# A Nanobody Against the Bacterial UPF0235 Protein DCZ38_02075

The surface covered here is part strand, part loop and part helix, and lysines stand out on it. It belongs to the bacterial UPF0235 protein DCZ38_02075, and the binder is a nanobody, a single antibody domain that reaches its target mainly through three loops, CDR1, CDR2 and CDR3. Both chains are numbered sequentially from their first residue.

Target sequence: MNKKITGAKFYTWNSNNLLLEAQIQTKANKNAFIGEHNNRLKIAITAAPTDGKANEHLIKFLAKYFGVSQNQVKIIKGLRSKLKSIMISSPKKNIDKFRSKLNGR

Starting nanobody: QVQLVESGGGLVQAGGSLRLSCAASGRTFSIYSMGWFRQAPGKERDIVAAITWEEGITYYADSVKGRFTISRDNAKNTVYLQMNSLKPEDTAVYYCNAETEDRRTGSYGESWGQGTQVTVSS

A model of the two together, with the target as the first chain:
């Protein structure tokens, strides 16, 4: 049972850049942050898994949530994979507060 | 379709330096990002450093921050990793990675180098 998620490392900081380790679920009913699983943030998106549409949709979702322009969100690894490393420059939302809200559900 | 050619690995004394290079080549591609990953025996392959191609925005793993520097030369499709103050814990096979896009089709691709050994002796 994986109840111990305090201190989980789905994110790290590098100066003003936030790196998220994520697992993407496509074809969902709505865009949502699902939770932490295996040290990754599970993110549901409505887009189909084909071509760049899913990635573009994911980038838009993250940009809106973190209060940044889309060009501040870059998938640096896993462009063709459900397992992605995503860099967000200068996010406007507090990741620790976000994580606490996610875990309080 | 995109080939990555790595160089610069080897054996070095603790506290020493190495510079890794990785050149990307192929037909009709654009680079989205490049990076370096490493894998020590019995461990998973972990990100070391990455750089976005057009913006030049960098990421470093905590274990190398302040010691390693990633840079790129866009004209040569080449990424570099300057490794200073090397420790025995940095001993690993280092892999170059590129996330690319085919300019004709827009399809994404991922390429890996064959890996280069870095050994840091005490």

At the center of the site, the target's Lys74, Ile75, Ile76 and Lys77 lie along one strand, which runs into a loop of Gly78, Leu79, Arg80 and Ser81. Asn14, Leu19 and Met87, on other strands, extend the surface to one side, and a helix offers Gly52 and Asn55 on another. In the starting model, the binder's Glu55 pairs with Lys74 and its Glu110 with Lys77. Glu99 hydrogen-bonds to the backbone of Gly78 and Leu79, while Tyr108 lies over Gly52, Asn55, Leu79 and Arg80.

All of this is computer prediction: the structures are modelled, the outcomes come from a model's scoring of the interface, and nothing was measured in a laboratory. Each trial below was compared with the working design, meaning the best one found up to that point.

Trial 1. The first mutation was alanine 98 to lysine, in CDR3. Alanine 98 is a small residue near the middle of the interface, and it had no steady contact with the target. Predicted affinity rose by a large margin, and the lysine was carried forward. Lysine 98 itself only grazed the target's Lys77, but the whole binder shifted. Serine 33 gained hydrogen bonds to Lys77 from both its backbone and its side chain, and aspartate 46 formed a salt bridge with Arg40. In exchange, the glutamate 110 salt bridge with Lys77 and the contacts of tyrosines 59 and 60 with Asn14 were lost. The gain probably came from the new pose rather than from lysine 98's own contact, since two positive side chains do not attract each other.

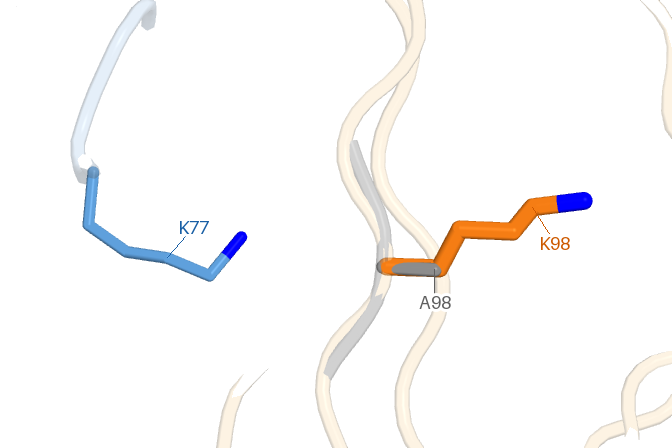
Alanine 98 to lysine, with the old side chain in gray, the new one in orange and the target's Lys77 in blue; the old binder is laid onto the new pose. Only one of the repeated predictions is pictured each time, with dashes for its possible hydrogen bonds; the discussion ignores those that don't recur across predictions.

Trial 2. Next came serine 33 to tryptophan, in CDR1. The serine side chain hydrogen-bonded to the backbone of Ile76 and to Lys77, and its own backbone made a further hydrogen bond to Lys77. By the model, the variant was far less likely to bind, and serine stayed. No trustworthy pose was predicted for it, so there are no new contacts to read. A likely reason is size: tryptophan is much bulkier than serine, at a spot where the small residue sat close to the target's strand.

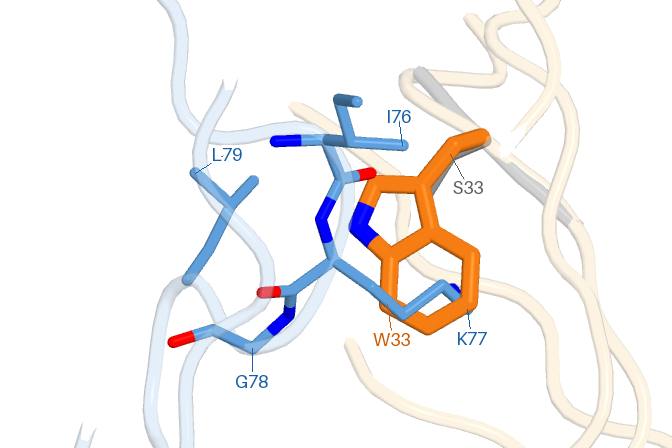
Serine 33 to tryptophan, laid onto the earlier design's pose, with the target's Ile76, Lys77, Gly78 and Leu79.

Trial 3. The mutation was alanine 50 to leucine, at the edge of CDR2. Alanine 50 rested against the target's Lys77. Computed binding went down, clearly though not drastically, and the working design was unchanged. Leucine 50 still lay against Lys77, but the surroundings were rearranged. Both serine 33 hydrogen bonds to Lys77 disappeared, as did the salt bridge between aspartate 46 and Arg40. Lysine 65 gained a hydrogen bond to Thr12, and glutamate 110 regained its salt bridge with Lys77. The larger side chain may have pushed its neighbors out of a better arrangement.

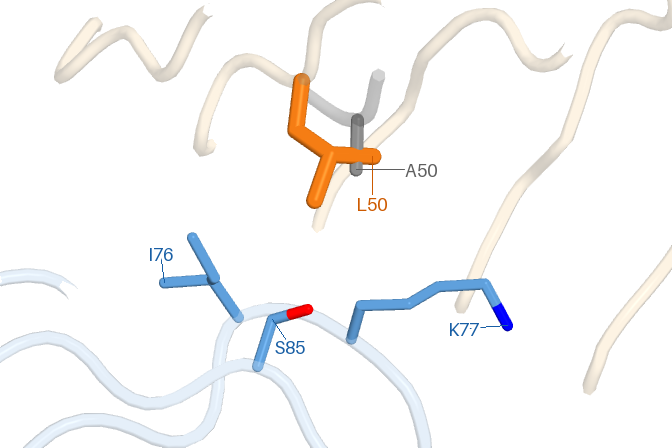
Alanine 50 to leucine, with the target's Ile76, Lys77 and Ser85.

Trial 4. Glutamate 99 to aspartate, in CDR3, kept the acid but shortened it by one carbon. The glutamate formed a salt bridge with Lys77, hydrogen-bonded to the backbone of Gly78 and Leu79, and lay against both of those residues. Predicted affinity was higher, and aspartate 99 entered the working design. The salt bridge and both hydrogen bonds survived, as did the packing against Leu79, though not that against Gly78. Elsewhere, isoleucine 57 now reached Lys74, and serine 33 lost its backbone hydrogen bond to Lys77. The shorter acid may simply fit this crowded spot better while keeping its charge.

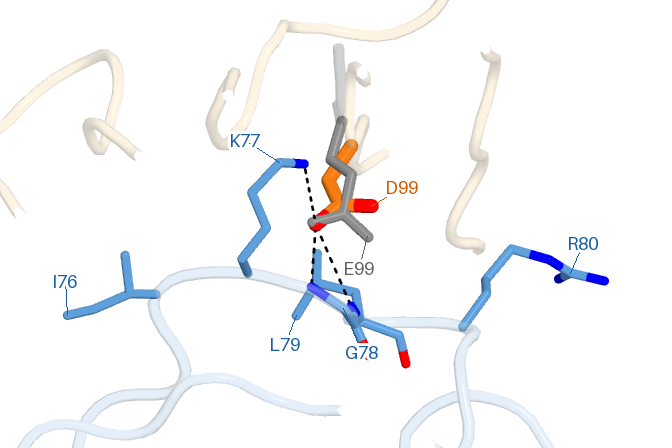
Glutamate 99 to aspartate, with the target's Ile76, Lys77, Gly78, Leu79 and Arg80.

Trial 5. Serine 107 to glutamate placed a negative charge in CDR3, at a residue with no steady contact to the target. Computed binding went down sharply, so serine 107 was kept. The model gave no pose that could be relied on, and the earlier contacts do not explain so large a fall.

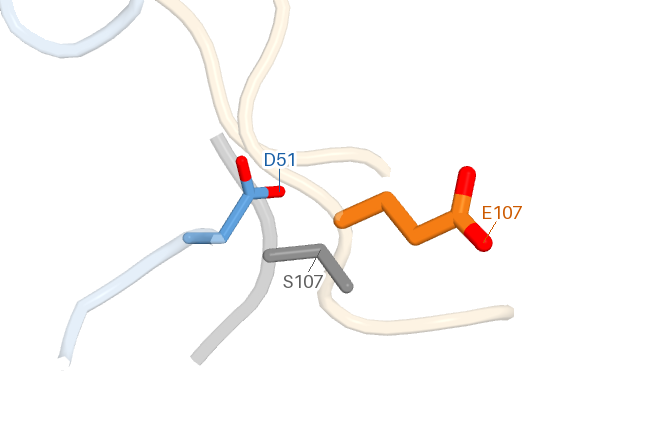
Serine 107 to glutamate, laid onto the earlier design's pose, with the target's Asp51.

Trial 6. Glycine 35 to glutamate changed a residue at the end of CDR1 that did no more than brush Lys77. The variant was much less likely to bind, by the model, and glycine remained. Again there was no dependable pose. Glycine has no side chain, so the probable cause is that the model found no room here for a long, charged one, even with a lysine close by.

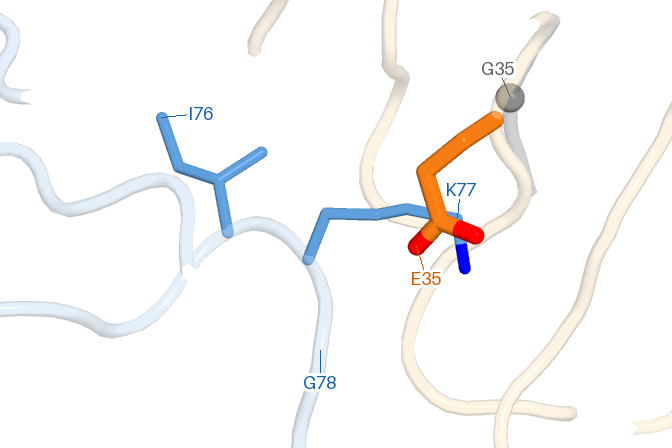
Glycine 35 to glutamate, laid onto the earlier design's pose, with the target's Ile76, Lys77 and Gly78.

Trial 7. Two mutations were made together: tyrosine 59 to threonine in CDR2, and glycine 106 to arginine in CDR3. Tyrosine 59 lay against Leu19, Glu21 and Ile76 and hydrogen-bonded to Glu21, whereas glycine 106 had no steady contact. Predicted affinity rose, and both changes were carried forward. Threonine 59 kept its contact with Leu19 and Ile76 but gave up Glu21, while arginine 106 formed a salt bridge with Glu56 on the target's helix. That new pairing of opposite charges is a plausible source of the gain, but the two mutations were never tested apart.

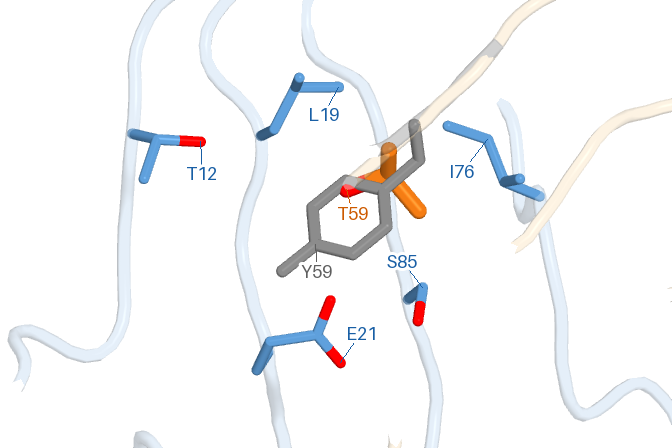
Tyrosine 59 to threonine, with the target's Thr12, Leu19, Glu21, Ile76 and Ser85.

Trial 8. Aspartate 99 to asparagine kept nearly the same size and shape but removed the charge. The aspartate held a salt bridge with Lys77, hydrogen bonds to the backbone of Gly78 and Leu79, and packing against Leu79. Predicted affinity fell a long way, and aspartate stayed. No reliable pose came with the variant. Because so little else about the side chain changed, the lost negative charge opposite Lys77 is the likeliest reason.

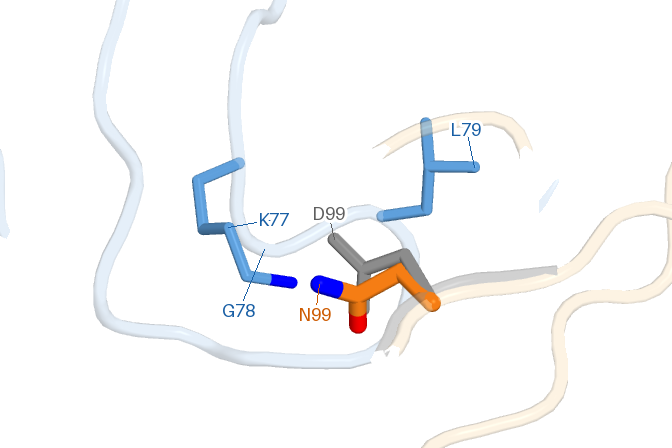
Aspartate 99 to asparagine, laid onto the earlier design's pose, with the target's Lys77, Gly78 and Leu79.

Trial 9. The same residue, with the same contacts, was then changed from aspartate to leucine, which is greasy and uncharged. Computed binding was far lower, and the working design stood. The pose was once more too uncertain to interpret. Leucine can neither pair with Lys77 nor hydrogen-bond through its side chain, which probably outweighs any added contact with Leu79.

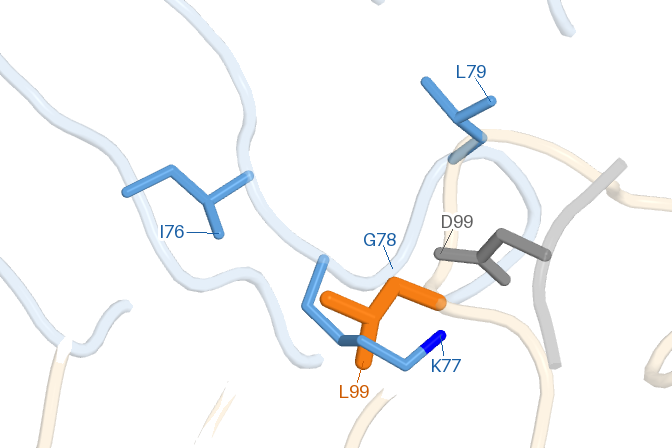
Aspartate 99 to leucine, laid onto the earlier design's pose, with the target's Ile76, Lys77, Gly78 and Leu79.

Trial 10. Serine 30 to asparagine, in CDR1, was combined with serine 107 to glutamate, in CDR3. Neither serine had a steady contact with the target. Predicted affinity was essentially unchanged, and the working design was kept. The new side chains also made no steady contact, which fits the flat result.

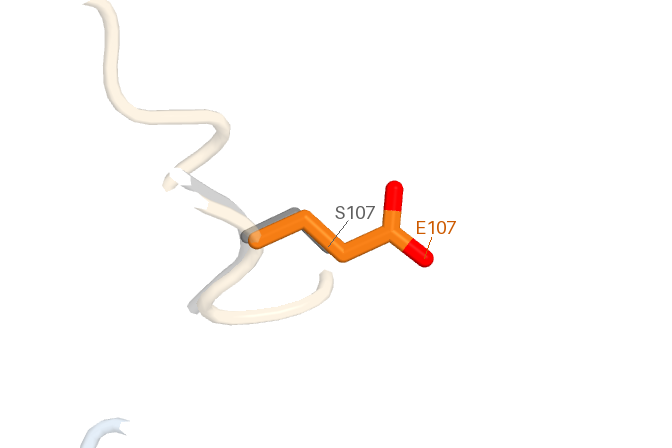
Serine 107 to glutamate, in the variant that also carries asparagine 30; no target residue is close enough to be drawn.

Trial 11. Serine 30 to asparagine was next tried alone, again starting from a residue that did not touch the target. The model saw the variant as about equally likely to bind, and serine was retained. Asparagine 30 made no steady contact either, so one polar side chain had replaced another away from the interface.

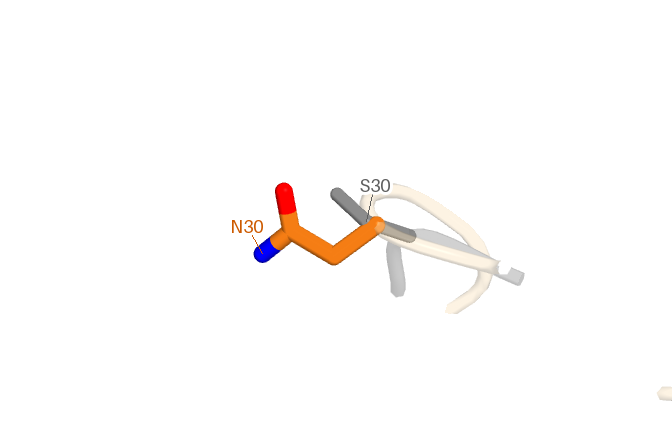
Serine 30 to asparagine; no target residue is close enough to be drawn.

Trial 12. Serine 107 to glutamate was also tried alone, this time with threonine 59 and arginine 106 already in place. Serine 107 still had no steady contact. Computed binding held level, and the working design did not change. Glutamate 107 stayed clear of the target. The same mutation had cost a great deal in trial 5, before threonine 59 and arginine 106 were present, and the contacts do not show why the two results differ.

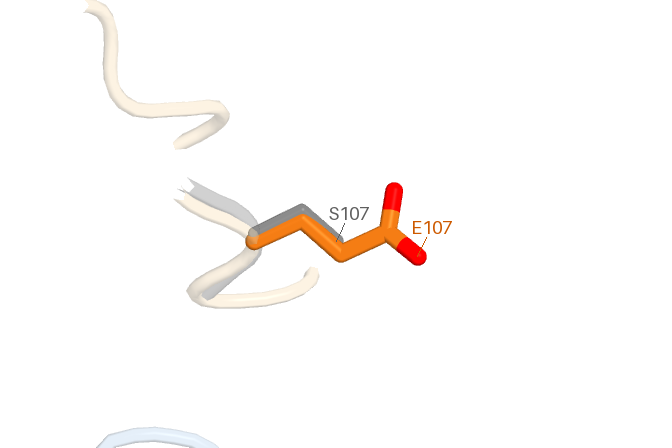
Serine 107 to glutamate as a single mutation; no target residue is close enough to be drawn.

Trial 13. Glutamate 55 to aspartate shortened an acid in CDR2 that formed a salt bridge with the target's Lys74. There was no real change in predicted affinity, and glutamate was kept. Aspartate 55 preserved the salt bridge, although tyrosine 32 lost its hydrogen bond to Lys74. Either acid seems able to supply the charge this lysine calls for.

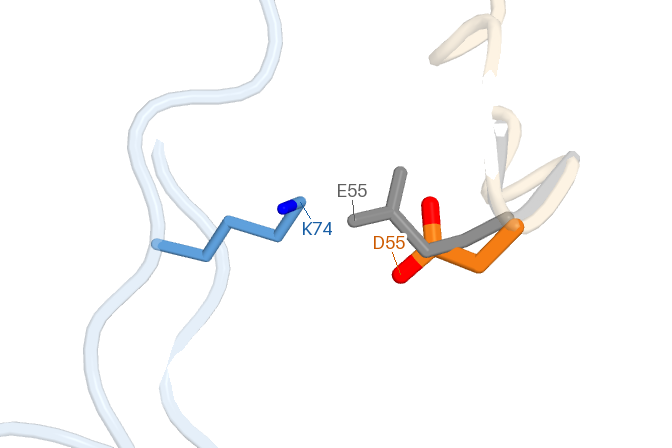
Glutamate 55 to aspartate, with the target's Lys74.

Trial 14. Serine 33 to tyrosine was paired with aspartate 99 to serine. Serine 33 hydrogen-bonded through its side chain to the backbone of Ile76, and aspartate 99 held its salt bridge with Lys77 and its contacts with Gly78 and Leu79. The double variant was far less likely to bind, by the model, and was set aside. It had no pose worth reading. Added bulk at 33 and lost charge at 99 could each contribute, and this trial cannot separate them.

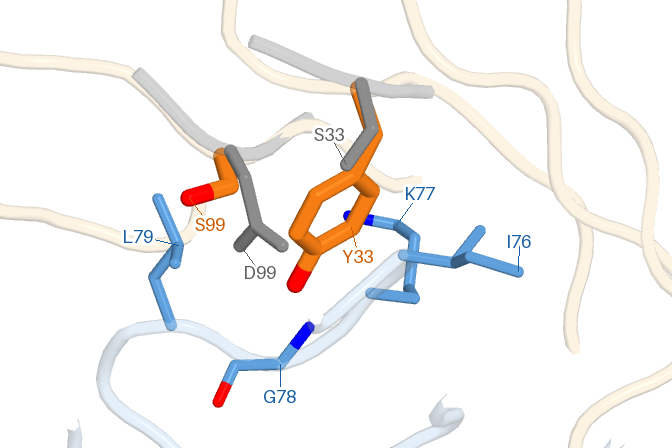
Serine 33 to tyrosine and aspartate 99 to serine, laid onto the earlier design's pose, with the target's Ile76, Lys77, Gly78 and Leu79.

Trial 15. Asparagine 97 to tyrosine and aspartate 99 to tyrosine put two aromatic rings into CDR3. Asparagine 97 hydrogen-bonded to Lys77 and lay against it, and aspartate 99 paired with the same lysine while also holding Gly78 and Leu79. Predicted affinity dropped steeply, and neither tyrosine was kept. The model offered no credible pose. Losing the acid at 99 is a likely part of the cause, but the share due to position 97 is unknown.

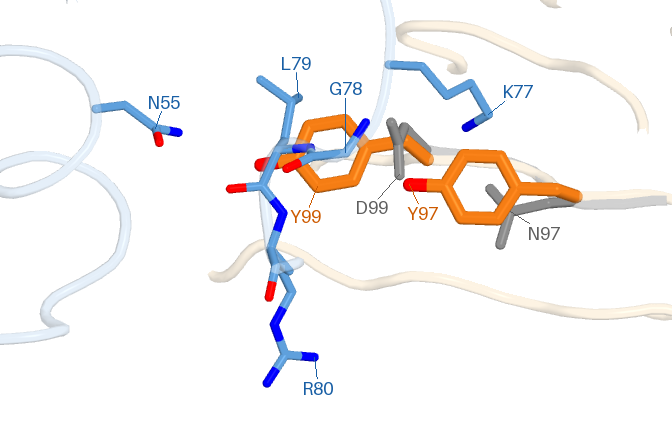
Asparagine 97 to tyrosine and aspartate 99 to tyrosine, laid onto the earlier design's pose, with the target's Asn55, Lys77, Gly78, Leu79 and Arg80.

Trial 16. Aspartate 99 to glutamate came together with tyrosine 108 to glutamate. Aspartate 99 had its usual contacts with Lys77, Gly78 and Leu79, and tyrosine 108 spread over Asp51, Gly52, Leu79 and Arg80. Computed binding went down by a wide margin, so both original residues stayed. Glutamate 99 kept the salt bridge with Lys77 and the hydrogen bonds to the backbone of Gly78 and Leu79, but glutamate 108 rested only against Arg80. Lysine 65 also lost its hydrogen bond to the backbone of Trp13. The missing aromatic ring at 108 is the more probable cause, though the pair was not separated.

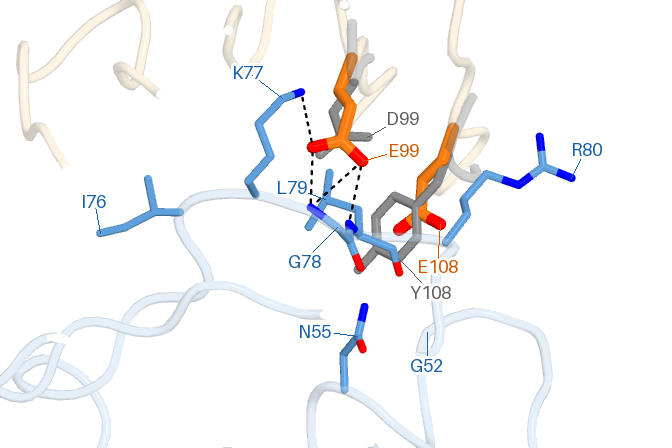
Aspartate 99 to glutamate and tyrosine 108 to glutamate, with the target's Gly52, Asn55, Ile76, Lys77, Gly78, Leu79 and Arg80.

Trial 17. The last pair was alanine 50 to serine, in CDR2, and threonine 100 to leucine, in CDR3. Alanine 50 lay against Lys77, and threonine 100 made only slight contact with Leu79. Predicted affinity was much lower, and the working design remained as it was. With no sound pose and two changes at once, the contacts cannot say which mutation did the harm.

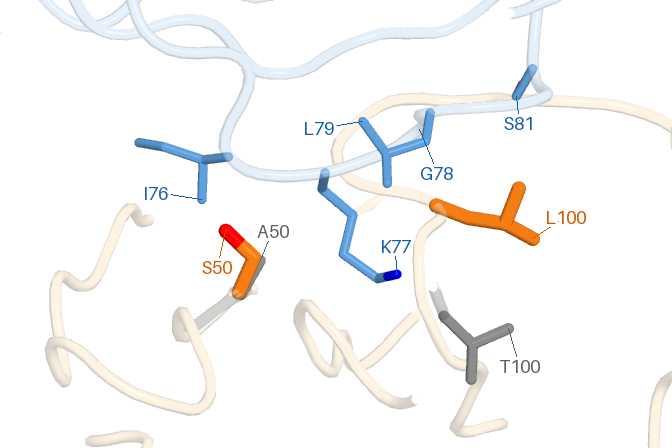
Alanine 50 to serine and threonine 100 to leucine, laid onto the earlier design's pose, with the target's Ile76, Lys77, Gly78, Leu79 and Ser81.

The best design overall was therefore the one reached in trial 7, which carries threonine 59, lysine 98, aspartate 99 and arginine 106. By the model it is far more likely to bind than the starting nanobody, and its pose is predicted with confidence.

Final nanobody: QVQLVESGGGLVQAGGSLRLSCAASGRTFSIYSMGWFRQAPGKERDIVAAITWEEGITTYADSVKGRFTISRDNAKNTVYLQMNSLKPEDTAVYYCNKDTEDRRTRSYGESWGQGTQVTVSS

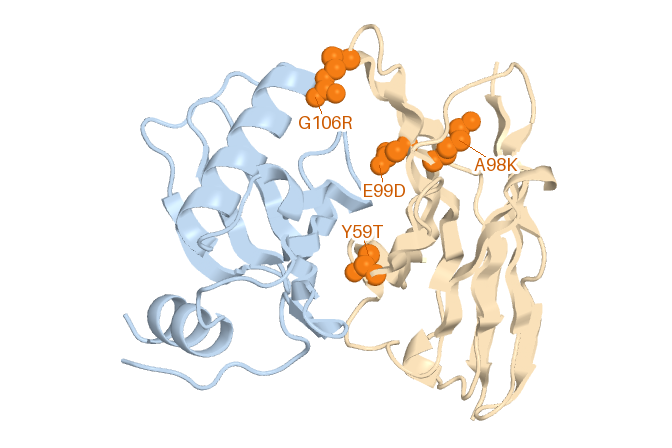
The whole final complex, with the target in pale blue, the binder in pale orange and the side chains that differ from the start as orange spheres.

What this target wants, as far as the predictions go, is negative charge set precisely against its lysines. Position 99 matters most clearly. The predictions favor an acid there, facing Lys77 and the backbone of Gly78 and Leu79, with aspartate ahead of glutamate. Asparagine and leucine each did badly alone, and serine and tyrosine did badly in pairs. Position 55 also suits an acid, opposite Lys74, and either length appears to serve.

Close to the central strand, the predictions favor small residues: serine at 33, glycine at 35 and alanine at 50. Large side chains are best avoided at all three, while serine at 50 remains unresolved because it was tested only with another change. At 108, a tyrosine lying across the helix and the Leu79 loop looks worth keeping, though the evidence against glutamate there comes from a double mutation.

Farther out, arginine at 106 can reach the target's Glu56, and threonine at 59 still covers Leu19 and Ile76, but their benefit is known only jointly. Lysine at 98 was favored alone, apparently through a shift in pose. Positions 30 and 107 offer little to gain, and 107 calls for caution, since its tolerance of glutamate depended on the rest of the design.